Side-chain replacements in a nanobody against a BlaI/MecI/CopY family regulator

Target, a BlaI/MecI/CopY family transcriptional regulator from Actinomycetes: MFGLGERESAIMDVLWTAERPMKVREVLDSLEGRRLAYTTVMTILDNLHRKEWVQRAMGGLAYRYVPAFSREEAAARALRQVLQASGDPDGALLYFAESATDRESELLRAALGKKQRRS

Starting binder, a 124-residue nanobody (VHH): QVQLVESGGGLVQAGGSLKVSCAASGRTLSKLFMAWFRQAPGKEREFVSGISRSRYRFYADSVKGRFTISRDNTKNTVSLQMDSLKPEDTAVYYCAAQVTPTTLSEDEKAFAYWGQGTQVTVSS

The two are predicted to dock like this:
């Protein structure tokens, strides 16, 4: 999901669902269906931090982690990366817009209307 | 150049509520770790509350459950709602911003931009 590995995605989902800063132990405890060691979760969180997917803060004697981006912002970043990698971002965007579903068109019109009123 | 301006301070009776706000000019706050610090007479400035760019909230133990931090990126403001106020909450409250934070810090030395402060006085 979003160019992350399976374990990284699971941990990001825990963080987004919790909507609060979490210590390594709390993240581990939220991964009930997966038997991971504490040090494995800590290593994955460190990798996510190095990738700038999470921020961390010292709380007492241990770090707490928060997502650097909302779930929606992460999805938008992934879409933008696909466009930039296409070799013709403007053309790809135009083709997507021309082939958009009725639902996608409705959402895009609403979002662009807001942007125009704000500019 | 960033300027942070606090407002909303004042005098309130113990048990009351007050909201302080921080507005920025010169830069968008949306990507910054924003925080409130306070300094009572004769004491060191202390961290009160912070809010990450993704709206995850941090609180000092002394204010948990009584204070609520929020941000409004449309208005480029950060606010602190203070409920159940005690005389011990009397202080100058400062808005502060931490730039480029991969590791968020509650240490005042990590904050690059500061407001001038707003006085909050809680009478018994």
């Amino acid at each position: 999901m979003f160019g992350l590995g399976e374990r990284e995605s699971a941990i990001m989902d825990v963080l987004w669902t919790a909507e609060r800063p979490m210590k390594v132990r709390e993240v581990l405890d939220s991964l009930e269906g997966r038997r991971l060691a504490y040090t494995t979760v800590m290593t994955i969180l460190d990798n996510l931090h190095r990738k700038e997917w999470v921020q961390r803060a010292m709380g007492g004697l241990a770090y707490r982690y928060v997502p650097a981006f909302s779930r929606e912002e992460a999805a938008a970043r992934a879409l933008r990366q696909v466009l930039q990698a296409s070799g013709d971002p403007d053309g790809a965007l135009l083709y997507f817009a021309e082939s958009a579903t009725d639902r996608e068109s409705e959402l895009l019109r609403a979002a662009l209307g807001k942007k125009q009123r704000r500019s | 150049q960033v300027q942070l301006v606090e407002s909303g301070g004042g005098l309130v009776q113990a048990g009351g509520s007050l909201k302080v706000s921080c507005a920025a000019s010169g830069r968008t706050l949306s990507k910054l770790f924003m925080a409130w610090f306070r300094q009572a007479p004769g004491k060191e400035r202390e961290f009160v509350s912070g809010i990450s760019r993704s709206r995850y909230r941090f609180y000092a133990d002394s204010v948990k459950g009584r204070f609520t931090i929020s941000r409004d990126n449309t208005k480029n403001t950060v606010s602190l709602q203070m409920d159940s106020l005690k005389p011990e909450d009397t202080a100058v409250y400062y808005c502060a911003a931490q730039v480029t934070p991969t590791t968020l810090s509650e240490d005042e030395k990590a904050f690059a931009y500061w407001g001038q402060g707003t006085q909050v006085t809680v009478s018994s």

The site spanned target strands and neighboring loops and helices. The binder's CDR2 lay against target residues around E19 to P21 and V66 to F69, while CDR3 met target H49 and the strand from Q55 to A57. Residues are numbered sequentially along each chain, not by an antibody scheme. All structures and binding outcomes were computed, and none was measured.

The S54I variant, altered in CDR2, showed a predicted gain in binding over the starting design. Serine had hydrogen-bonded to the backbone of target P67 and rested against target F69. Isoleucine gave up that bond and packed against both residues, suggesting that nonpolar contact was worth more here. Binder R53 also lost a potentially repulsive approach to target R77, and binder T103 lost contact with target R56. This variant became the baseline, the design on which further replacements were made.

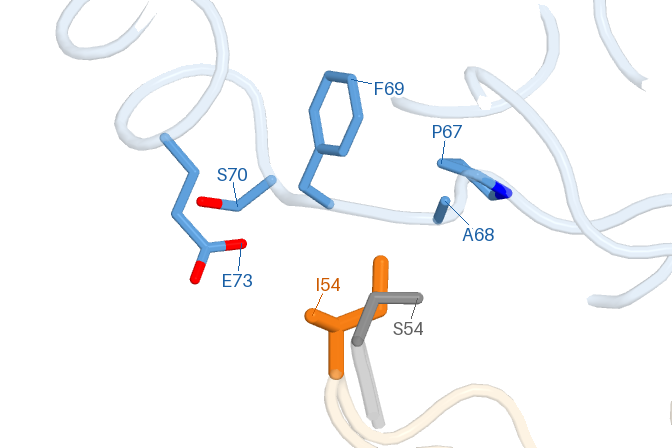
Binder S54I beside target P67 and F69, with the old side chain gray, the new one orange and target residues blue. The close-ups each come from a single predicted structure, whose polar contacts are dashed; some don't hold up in repeat predictions, and the text doesn't count them.

With Y56Q in CDR2, the nanobody was predicted to be a much weaker binder than the baseline. Tyrosine had hydrogen-bonded to the backbone of target L15 and W16 while lying against target E19, R20, V66 and P67. Glutamine kept much of the packing but bonded to the target R20 backbone instead. It was probably too short to reach the tyrosine's partners, and it was not kept.

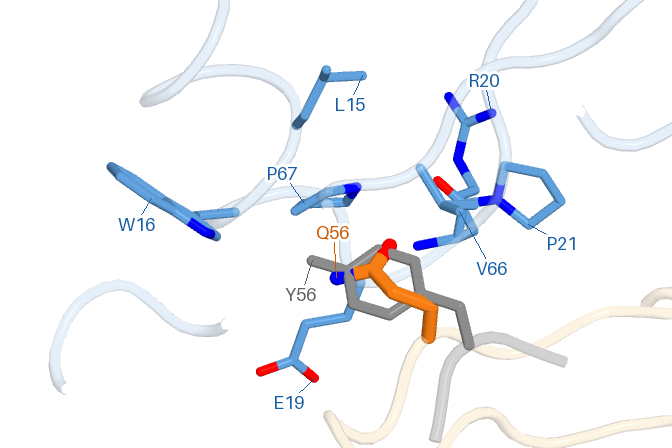
Binder Y56Q among target L15, W16, E19, R20, V66 and P67.

The computed effect of Y56D was much weaker binding. Aspartate still touched target E19, R20 and V66, but lost target P67 and the bonds to target L15 and W16. A new backbone bond between binder R57 and target E19 did not compensate. Short reach and the missing ring were plausible causes, perhaps compounded by a negative charge near target E19. The baseline kept its tyrosine.

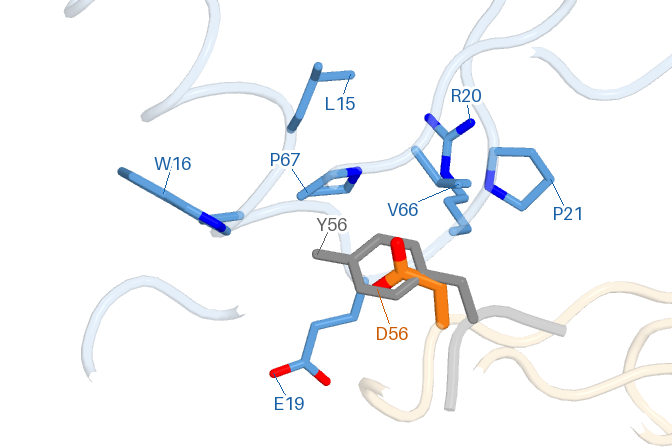
Binder Y56D among target L15, W16, E19, R20, V66 and P67.

Taken as a whole, the CDR2 variant R53K/I54L/R57Y was expected to bind far less tightly than the baseline. Binder R53 had formed a salt bridge with target E73 and a hydrogen bond to the target A68 backbone, binder I54 had covered target P67 and F69, and binder R57 had only grazed target P21. The variant could not be placed reliably on the target, so its contacts were unknown. No single replacement could be blamed, and all were dropped.

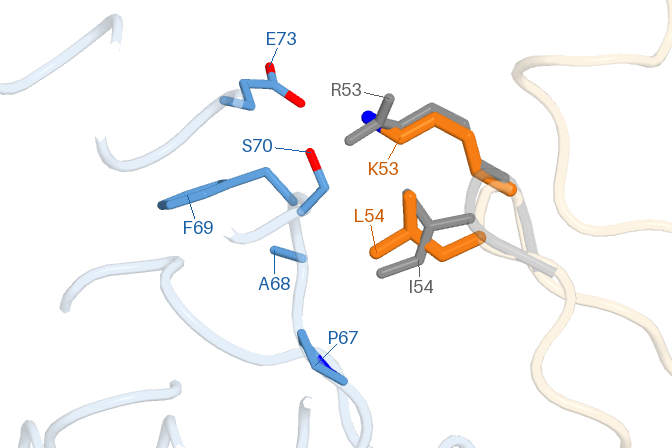
Binder R53K and I54L near target P67, A68, F69 and E73.

T103D, in CDR3, counted as a predicted improvement in binding. Threonine had hydrogen-bonded to target H49, and aspartate preserved that bond while adding a salt bridge to target R56. A short acidic side chain appeared to suit this spot because it could accept a hydrogen bond and pair with the arginine's positive charge at once. T103D joined S54I in the baseline.

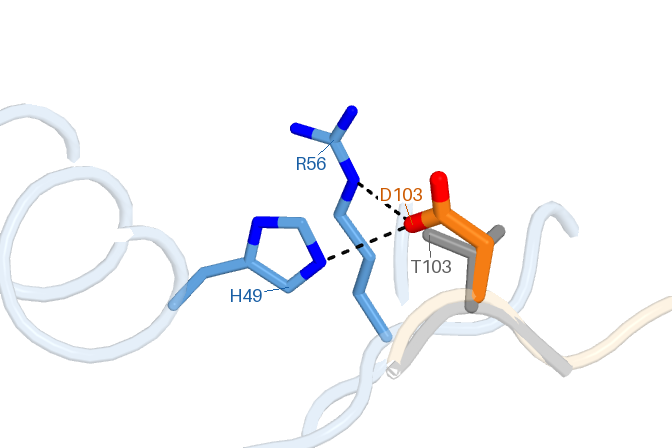
Binder T103D with target H49 and R56.

Modelled binding of the Y56W/R57W/F58W variant showed a large loss relative to the baseline. Binder W56 touched target R20, P21 and V66 but lacked the bonds to target L15 and W16. Binder F58 had lain against target P21, A57, R64 and V66, whereas its replacement reached only A57. Binder position 57 remained peripheral. The larger rings may have fitted the surface poorly, although their effects were not separated. None was retained.

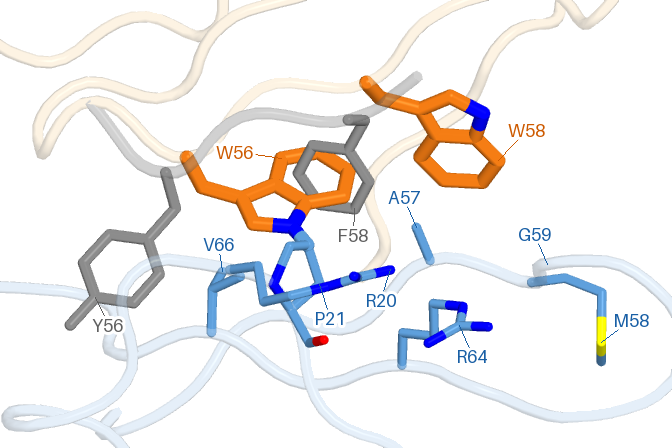
Binder Y56W and F58W near target R20, P21, A57, R64 and V66.

With T102S in CDR3, the nanobody was predicted to bind much like the baseline. Serine lost threonine's packing against target H49 and E52, but its backbone still hydrogen-bonded to target H49 and to the backbone of target R56. The position therefore seemed to work mainly through its main chain, with little need for the methyl group. The baseline was unchanged.

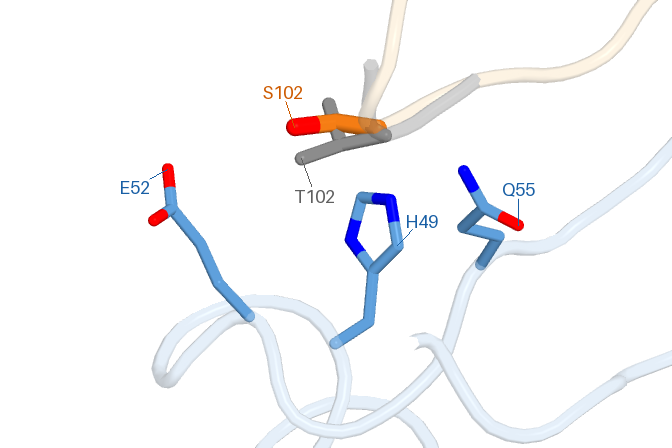
Binder T102S beside target H49, E52 and Q55.

The predicted effect of F58G was weaker binding. Without a side chain, the position lost its hold on target P21, A57, R64 and V66, and the binder shifted. Binder R55 gained hydrogen bonds to the backbone of target L15, W16 and A18, while binder Y56 and R53 lost their bonds to the target backbone. The phenyl ring probably both supplied packing and held CDR2 in register, and it stayed in the baseline.

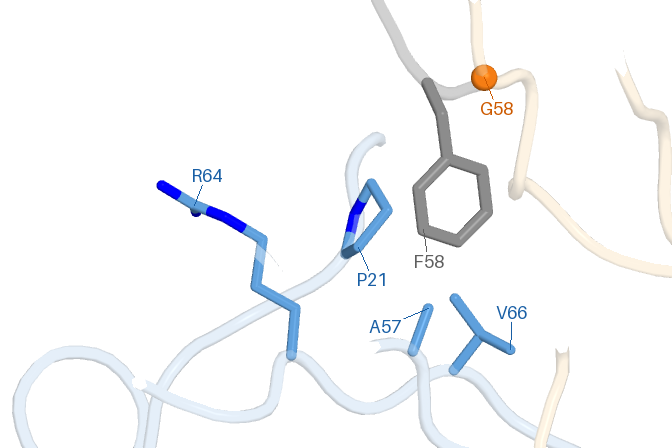
Binder F58G facing target P21, A57, R64 and V66.

Taken alone, S52T in CDR2 was expected to make binding tighter. Serine had made only glancing contact with target Q55, and threonine brushed both Q55 and V66 of the target. Such marginal contacts did not explain the gain, though the branched side chain may have steadied the loop. S52T was carried forward.

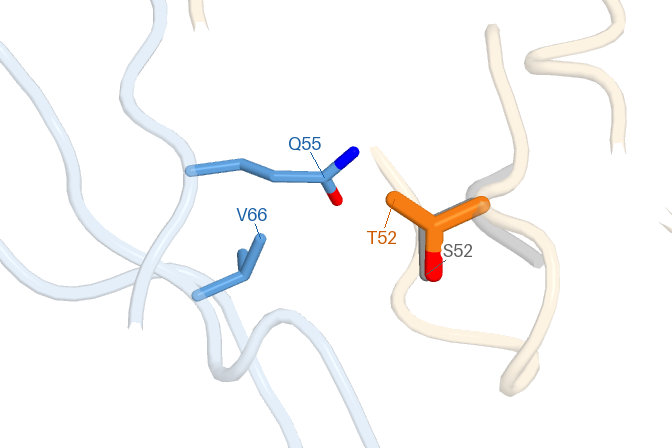
Binder S52T near target Q55 and V66.

The CDR3 variant P101S/T102S/E106F rated as an advance in predicted binding. Binder positions 101 and 102 kept their main-chain bonds to target Q55, H49 and R56, although position 102 no longer touched target E52. Binder position 106 exchanged a salt bridge with target R64 for packing against target A57. The nonpolar contact or release of the proline's backbone constraint could have helped, but neither was tested alone. All three replacements entered the baseline.

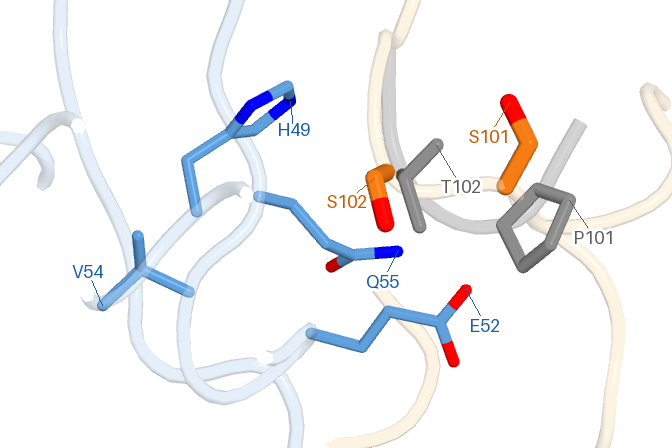
Binder P101S and T102S with target H49, E52, V54 and Q55.

For the I54M variant, the computed result was a loss of binding relative to the baseline. Isoleucine had contacted target P67 and F69, whereas methionine lay against target F69 and S70. Binder Y56 also lost its bond to the target W16 backbone. Hydrophobicity alone thus seemed insufficient, and the compact, branched isoleucine probably fitted better than a long, flexible chain. Isoleucine was retained.

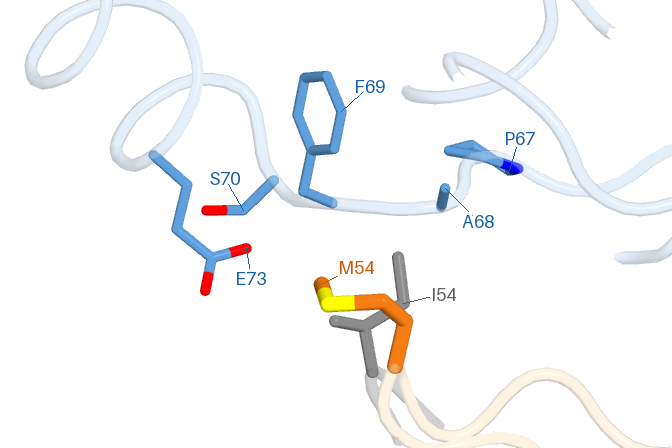
Binder I54M beside target P67, F69 and S70.

With S102Y, predicted binding ended up about level with the baseline. The ring packed against target E52 and A68 in place of serine's packing against target H49, and the main-chain bonds to target H49 and R56 persisted. Tolerance of threonine, serine and tyrosine again pointed to the backbone as the important feature. The baseline kept serine.

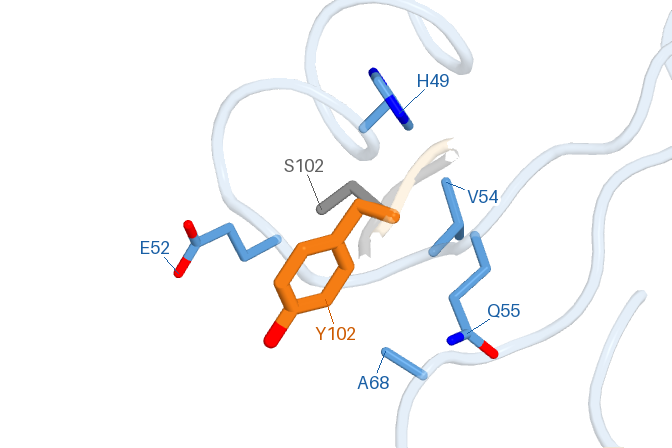
Binder S102Y near target H49, E52 and A68.

The modelled effect of Y56H/F58Y/D103T was much weaker binding. Binder H56 touched target E19, V66 and P67 but lost target R20 and the bonds to target L15 and W16. Binder Y58 kept the phenylalanine's contacts except target R64, and binder T103 lost the salt bridge to target R56. Earlier single replacements made binder positions 56 and 103 likely contributors, while the effect of F58Y remained unresolved. The variant was set aside.

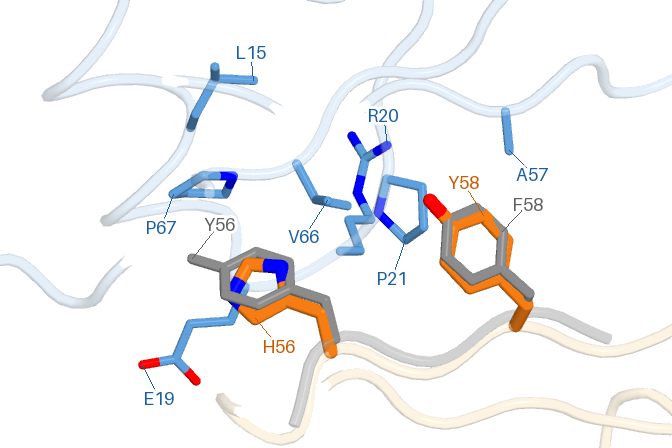
Binder Y56H and F58Y among target L15, E19, P21, A57, V66 and P67.

On its own, S101T was expected to leave binding about as tight as in the baseline. Both residues hydrogen-bonded to target Q55 through their backbone, so the added methyl group apparently had nothing to contribute at the interface. Serine stayed in place.

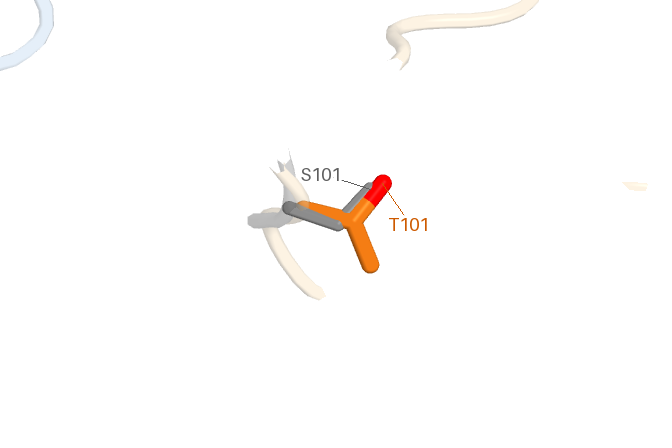
Binder S101T, with no target residue close enough to be drawn.

Y56E/L104K/F106N amounted to a large setback for predicted binding. It removed the tyrosine that bonded to target L15 and W16, the leucine that lay against target Q55 and the phenylalanine that met target A57. No dependable model of the complex emerged, leaving the new contacts unknown. Putting charged or polar groups at these packing positions plausibly disrupted the interface, though loss of the tyrosine alone might have sufficed. The variant was not adopted.

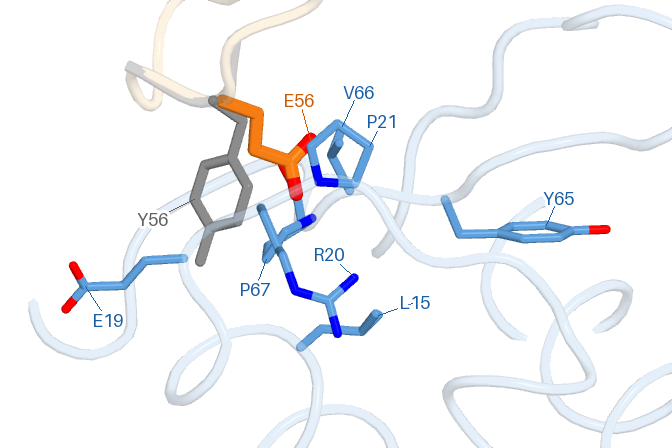
Binder Y56E, laid onto the earlier design's pose, near target L15, E19, R20, V66 and P67.

The best design overall was S52T/S54I/P101S/T102S/T103D/E106F. Its interface was modelled with confidence, and it was predicted to bind far better than the starting nanobody.

Final sequence: QVQLVESGGGLVQAGGSLKVSCAASGRTLSKLFMAWFRQAPGKEREFVSGITRIRYRFYADSVKGRFTISRDNTKNTVSLQMDSLKPEDTAVYYCAAQVTSSDLSFDEKAFAYWGQGTQVTVSS

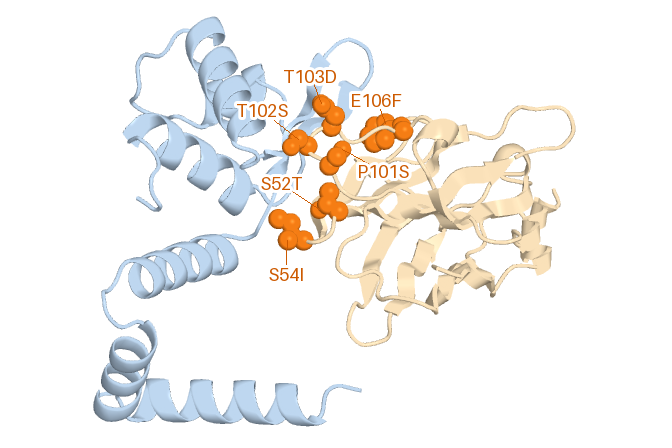
The whole final complex, with the target pale blue, the binder pale orange and side chains that differ from the start as orange spheres.

For this target, the predictions favored a CDR2 built around two aromatic residues: tyrosine at binder position 56, reaching the backbone of target L15 and W16, and phenylalanine at binder position 58, covering target P21, A57, R64 and V66. They preferred isoleucine at binder position 54, against target P67 and F69, and threonine at binder position 52, for less evident reasons. Binder R53 supplied a salt bridge to target E73 but was never varied alone.

In CDR3, the predictions favored aspartate at binder position 103, paired with target R56, within a loop whose backbone bonded to target H49, Q55 and R56. Binder position 101 accepted serine or threonine, and 102 accepted those or tyrosine, while binder L104 and F106 were supported only by combined variants. The predictions argued against replacing binder Y56, removing the ring of binder F58, putting methionine at binder position 54, or crowding CDR2 with tryptophans.